Substitutions in a nanobody designed against a Blochmannia sulfurtransferase

The target was a sulfurtransferase from unclassified Candidatus Blochmannia.

Target sequence: MNKQTLKLITDSEGYLLNFNDWNEEIATLIANNDKILLKNPHWEIIYFVRSFYTKFNISPNIRLLVKKLALKYGPNKGNSIYLLRLFQNNEIAREIAKISGLPKPKKCL

Starting nanobody, numbered sequentially along its chain: QVQLVESGGALVQPGGSLRLSCAASGFTSDISHARWYRQAPGKEREWVAGMLYIFDHTSYEDSVKGRFTISRDDARNTVYLQMNSLKPEDTAVYYCNVINDEEYWGQGTQVTVSS

All structures and binding outcomes described here are computational predictions, and none was measured in an assay.

The first variant, R35G+H57P, left the predicted hold of the binder on the target far looser than that of the starting design. In the starting binder, R35 in CDR1 formed a salt bridge with target E25, and H57 in CDR2 made a hydrogen bond to target E24, its neighbor in a helix. The variant could not be placed reliably on the target. Glycine removes the positive charge and proline constrains the backbone, so either substitution could have been responsible. The starting design remained the running best.

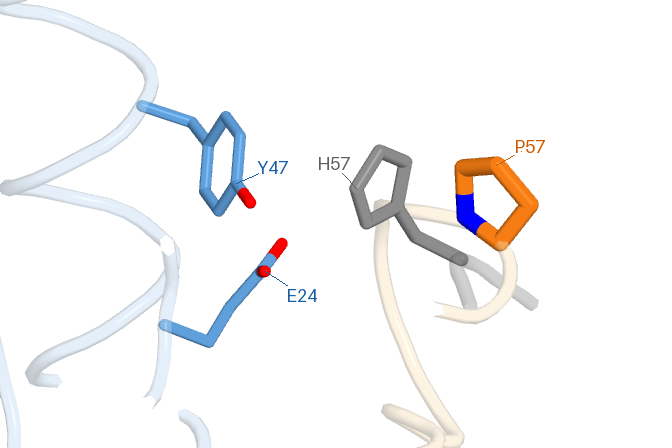
H57P, with the variant laid onto the earlier design's pose, showing the old side chain in gray, the new one in orange and target E24 and Y47 in blue. The close-ups each come from a single predicted structure, whose polar contacts are dashed; the text goes by what most predictions agree on, which may be fewer bonds.

With D101V, in CDR3, predicted binding went down. Binder D101 had made a backbone hydrogen bond to target K39, a loop residue, and valine kept it, but elsewhere binder F55 lost its contact with target W43. The aspartate may have helped to position the binder, perhaps through attraction to the nearby lysine. D101 was retained.

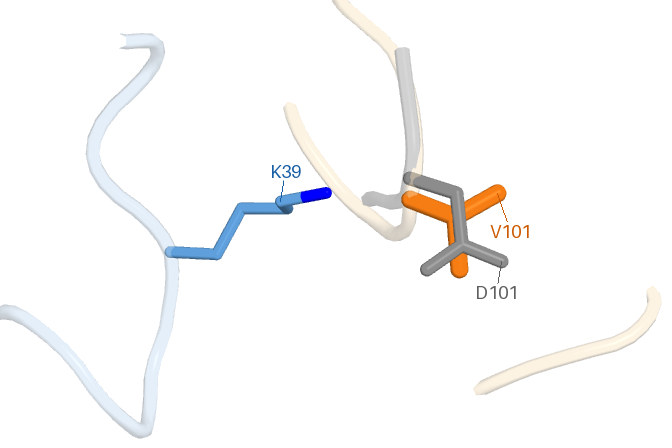
D101V beside target K39.

With F55I applied in CDR2, binding was predicted to be greatly reduced. Binder F55 had rested against W43, E44 and Y47 on a target helix, whereas the isoleucine variant had no dependable binding arrangement. Both side chains are hydrophobic, which suggests that this aromatic patch called for the flat shape and reach of the phenyl ring as well. The substitution was dropped.

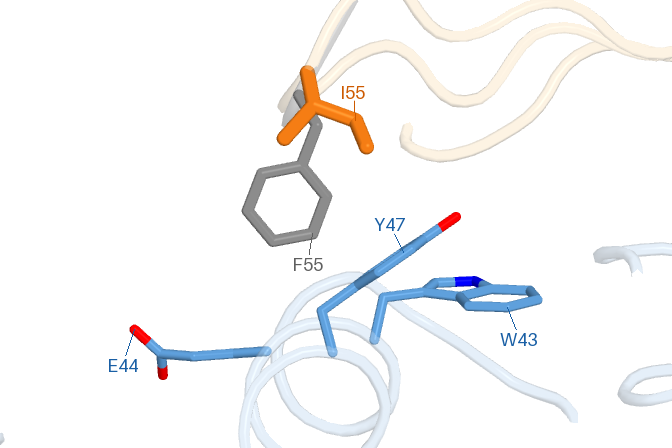
F55I with target W43, E44 and Y47.

I54N, in CDR2, made the modelled hold on the target tighter than that of the running best. Isoleucine had only lain against target N40, while asparagine kept that contact and added a hydrogen bond. An amide can both donate and accept such bonds, which probably made it a better partner for the amide of N40. The surroundings also shifted: binder F55 gained contact with target N40 and binder H57 settled against target E24, while binder S32 lost its packing with target K39 and N40, and binder L52 with target E24. This variant became the running best.

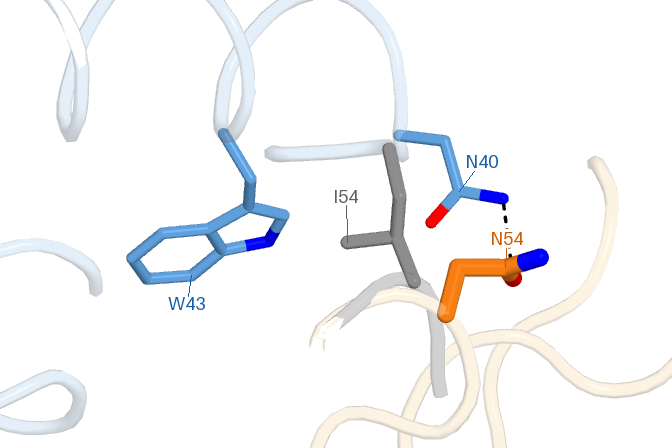
I54N with target N40 and W43.

Computed binding went up with H57V, in CDR2. Histidine had both hydrogen bonded to target E24 and pressed against it, and valine kept only the packing. The hydrogen bond was evidently dispensable, although the contacts alone do not explain the gain. One possibility is that a compact nonpolar group fitted against the glutamate's methylene groups with a lower cost of shedding water. H57V was carried forward with I54N.

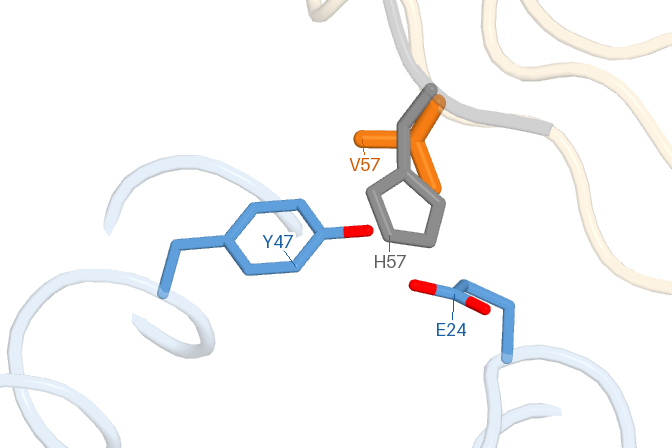
H57V with target E24 and Y47.

When L52K was applied in CDR2, expected binding was sharply reduced. Binder L52 had sat against the rings of target W43 and Y47, and with lysine no convincing complex emerged. Placing a flexible, charged side chain on this largely nonpolar surface was probably costly. Leucine stayed.

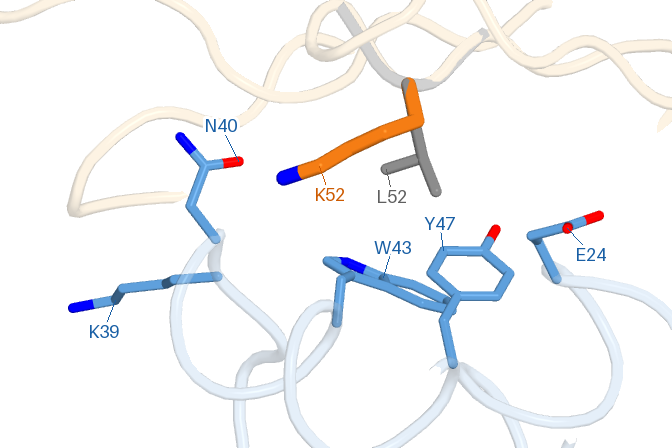
L52K laid onto the earlier design's pose, with target E24, K39, N40, W43 and Y47.

F55Y left the predicted grip far looser than that of the running best. Binder F55 by then touched target N40, W43, E44 and Y47, but the tyrosine variant had no well-defined position on the target. Tyrosine differs only by a hydroxyl at the tip of the ring, so the site may have lacked either room or a hydrogen-bonding partner for that group. Phenylalanine was kept.

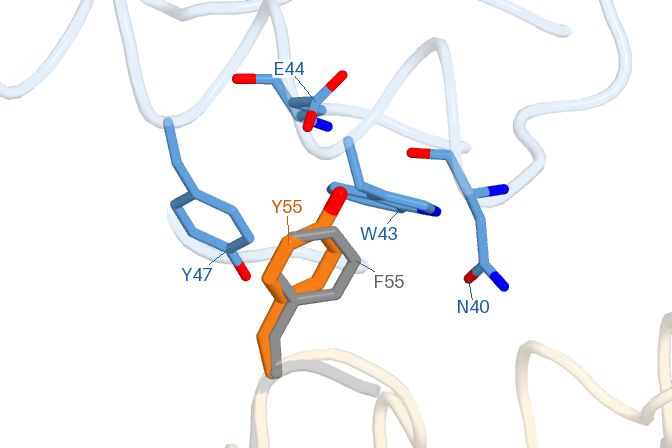
F55Y overlaid on the earlier design's pose, with target N40, W43, E44 and Y47.

The effect of N54H was that modelled binding fell. Binder N54 had been hydrogen bonded to target N40 and in close contact with it, whereas histidine only grazed it. Binder V57 also lost contact with target E24, and a hydrogen bond from binder E61 to the backbone of target M1 disappeared. Polarity alone seemed insufficient at position 54, perhaps because the rigid imidazole could not reproduce the geometry of the amide. The running best was unchanged.

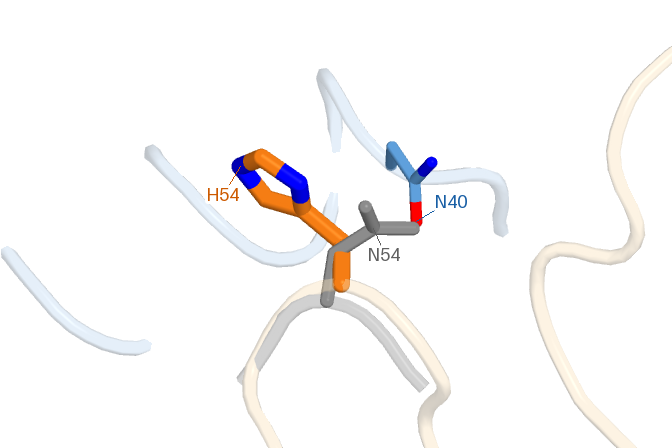
N54H beside target N40.

With L52F in place, predicted binding was much reduced. The leucine contacts with target W43 and Y47 gave way to a complex too uncertain to interpret. Phenylalanine is nonpolar and might seem a natural partner for aromatic rings, but it is larger and flatter than leucine. Taken with L52K, this suggested that the position was selective for shape as well as hydrophobicity. The variant was set aside.

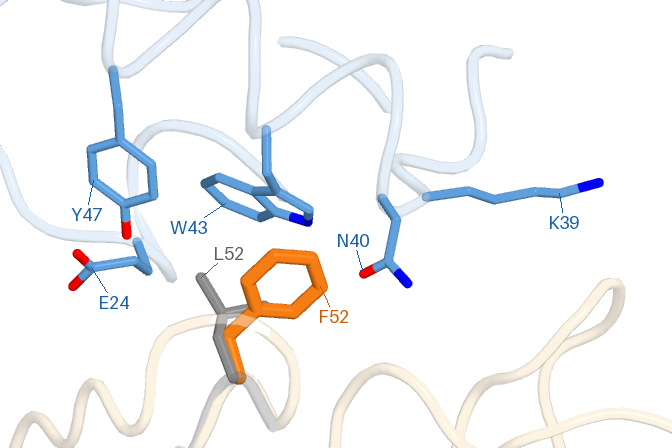
L52F laid onto the earlier design's pose, among target E24, K39, N40, W43 and Y47.

R35N, in CDR1, loosened the computed hold on the target by a wide margin. Arginine had formed the salt bridge with target E25, and no reliable docking was found with asparagine, which is shorter and uncharged. Because this substitution was made alone, it pointed to the charge and reach of R35 as important. It also suggested that losing the arginine could have sufficed to explain R35G+H57P. R35 was retained.

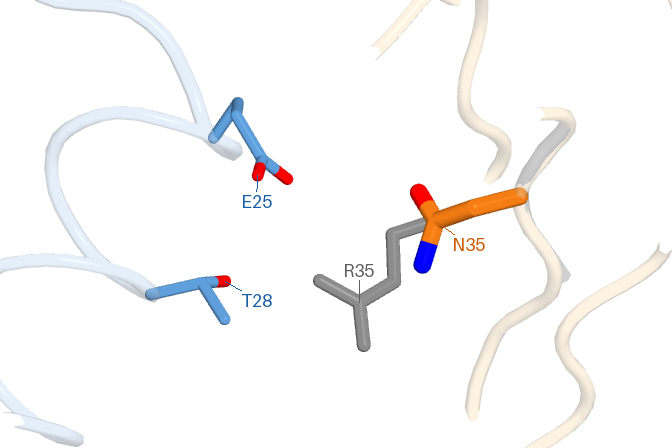
R35N overlaid on the earlier design's pose, with target E25 and T28.

Predicted binding dropped steeply with S59E, in CDR2. Binder S59 had made a hydrogen bond to target E24, and the placement of the variant was uncertain. Exchanging a small hydroxyl group for a longer, negatively charged side chain next to a target glutamate probably introduced repulsion, and possibly crowding. Serine stayed.

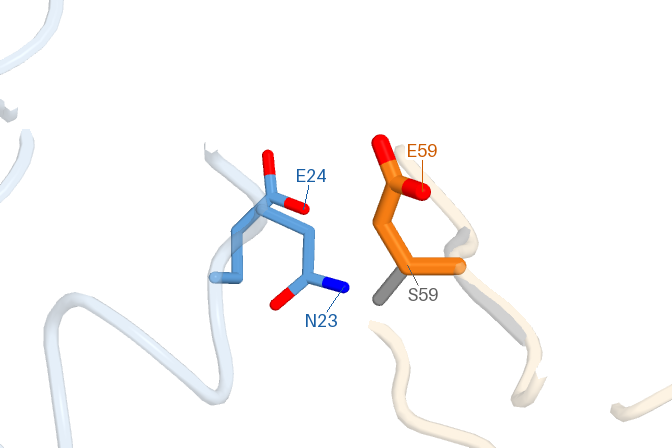
S59E laid onto the earlier design's pose, with target N23 and E24.

With Y53V applied in CDR2, binding was expected to be severely reduced. Binder Y53 had made no consistent contact with the target, yet the valine variant yielded no trustworthy complex, so the contacts do not explain the result. The tyrosine may have supported the loop conformation that presented binder L52, N54 and F55. The substitution was not kept.

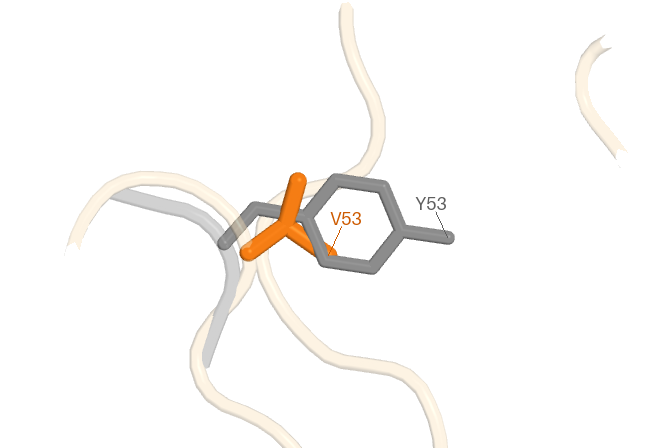
Y53V overlaid on the earlier design's pose, with no target residue near enough to be drawn.

S32Q+N54Q left the predicted hold tighter than that of the running best. Binder S32, in CDR1, had only brushed target N40, whereas glutamine lay against target K39 and N40 and made a hydrogen bond to the N40 backbone. In CDR2, Q54 preserved the hydrogen bond and packing that N54 had made with target N40. The new contacts arose at position 32, plausibly through the longer reach of glutamine, but neither substitution was tested alone and the gain belonged to the pair. Both joined H57V in the running best.

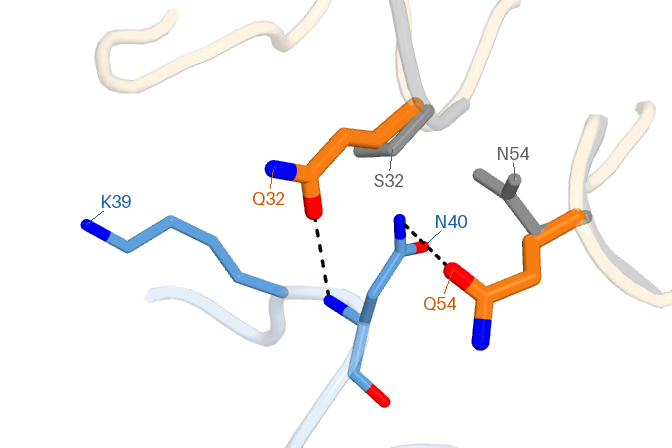
S32Q+N54Q with target K39 and N40.

Modelled binding went far down with Q32R+R35Y, both in CDR1. The substitutions removed the glutamine that had engaged target K39 and N40 and the arginine that had paired with target E25, and the variant found no clear seat on the target. Loss of the salt bridge would agree with the earlier variants at position 35, but an arginine at 32 might also have been repelled by target K39. The effects could not be separated, and neither substitution was kept.

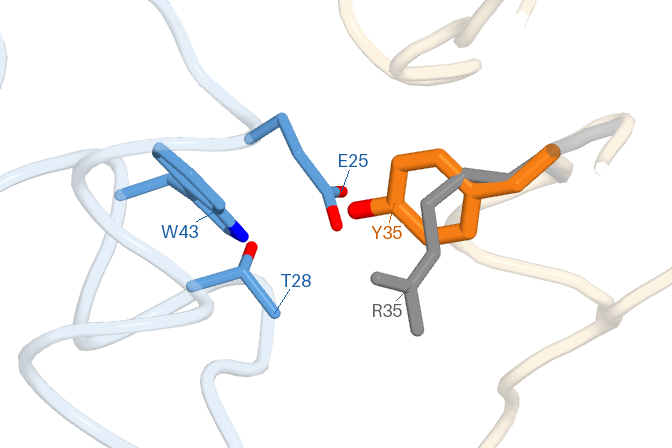
R35Y, with the variant laid onto the earlier design's pose, beside target E25, T28 and W43.

Once L52G was applied, computed binding was greatly diminished. Glycine has no side chain to replace the leucine against target W43 and Y47, and no dependable complex was obtained. The substitution probably left a gap and may have made CDR2 more flexible. Like the lysine and phenylalanine variants, it was consistent with a need for a medium-sized aliphatic group, and L52 was retained.

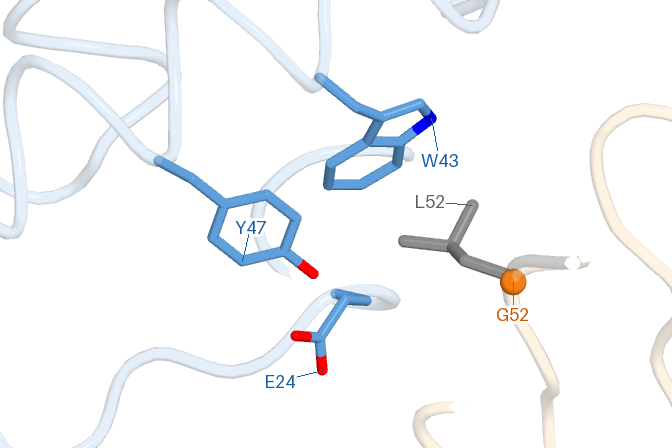
L52G overlaid on the earlier design's pose, with target E24, W43 and Y47.

L52I+F55M left the modelled grip looser than that of the running best. Binder I52 kept the contacts with target W43 and Y47 and added one with E24. Binder M55 still lay against target W43, E44 and Y47 but no longer met N40, and binder V57 lost its contact with target E24. These nonpolar replacements thus preserved a defined complex, unlike the earlier substitutions at either position, but apparently fitted less well. The loss could not be assigned to either one, and both were dropped.

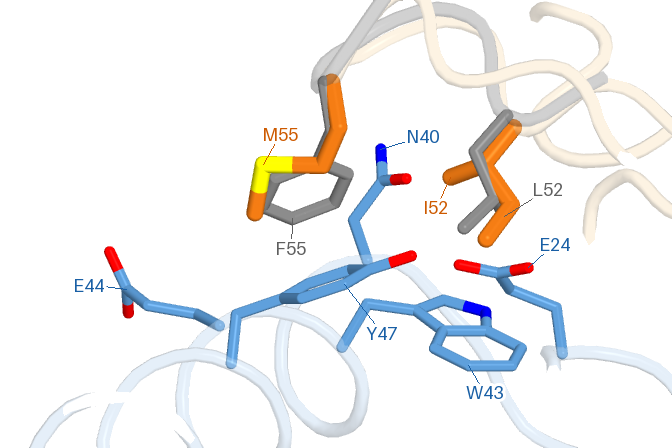
L52I+F55M with target E24, N40, W43, E44 and Y47.

With Q32L, predicted binding fell sharply. Binder Q32 had rested on target K39 and N40 and hydrogen bonded to the N40 backbone, whereas the leucine variant could not be positioned with any certainty. A leucine side chain cannot make that bond. Since serine had supported a defined complex without it, a branched nonpolar group was probably also unfavorable in itself at this polar site. Q32 was kept.

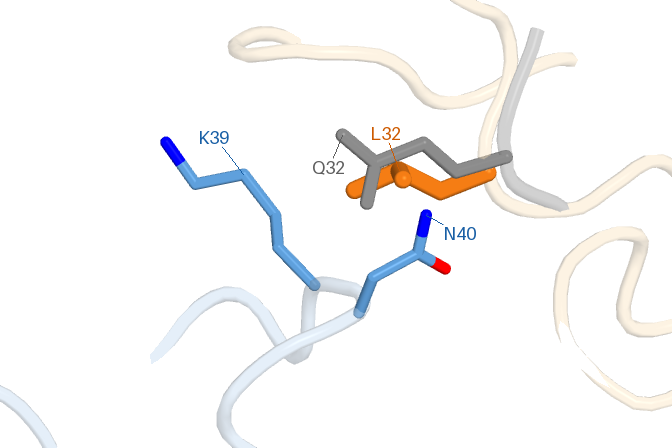
Q32L laid onto the earlier design's pose, with target K39 and N40.

The best design overall carried S32Q+I54Q+H57V relative to the start. It was predicted to bind far better than the starting nanobody, and its interface was modelled with confidence.

Final sequence: QVQLVESGGALVQPGGSLRLSCAASGFTSDIQHARWYRQAPGKEREWVAGMLYQFDVTSYEDSVKGRFTISRDDARNTVYLQMNSLKPEDTAVYYCNVINDEEYWGQGTQVTVSS

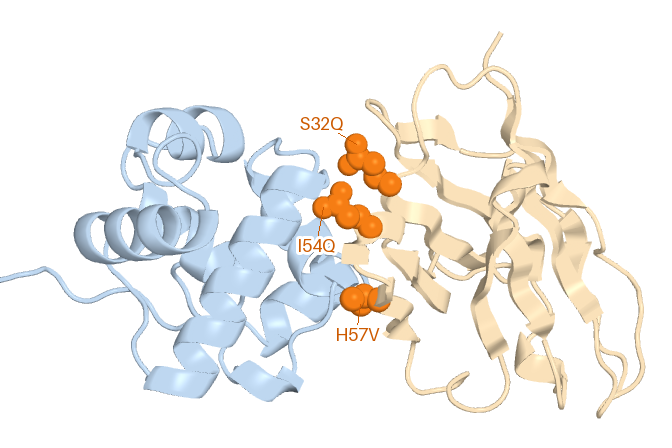
The whole final complex, with the target in pale blue, the binder in pale orange and the side chains that differ from the start as orange spheres.

For this target, the predictions favored a closely fitted nonpolar center with polar partners on either side. At the center, binder L52 and F55 covered target W43 and Y47, with a medium-sized aliphatic side chain preferred at 52 and an unsubstituted phenyl ring at 55. At the acidic patch, they favored arginine at binder position 35 to pair with target E25, together with a small hydrogen-bonding serine at 59 and a compact valine at 57 against target E24. Around target K39 and N40 they favored amides on the binder, with glutamine at 32 and asparagine or glutamine at 54. Binder D101 and Y53 were both better left in place than changed to valine. The binder's framework residues Y37 and W47 against target E25, and its CDR3 residues I99 and E103 against target L37, also formed part of the interface but were never varied.

The predictions disfavored removing the binder's arginine at 35, placing a negative charge at 59, or replacing the amides with leucine at 32 or histidine at 54. They also disfavored lysine, phenylalanine or glycine at 52 and isoleucine or tyrosine at 55, where even seemingly conservative substitutions carried a large predicted cost.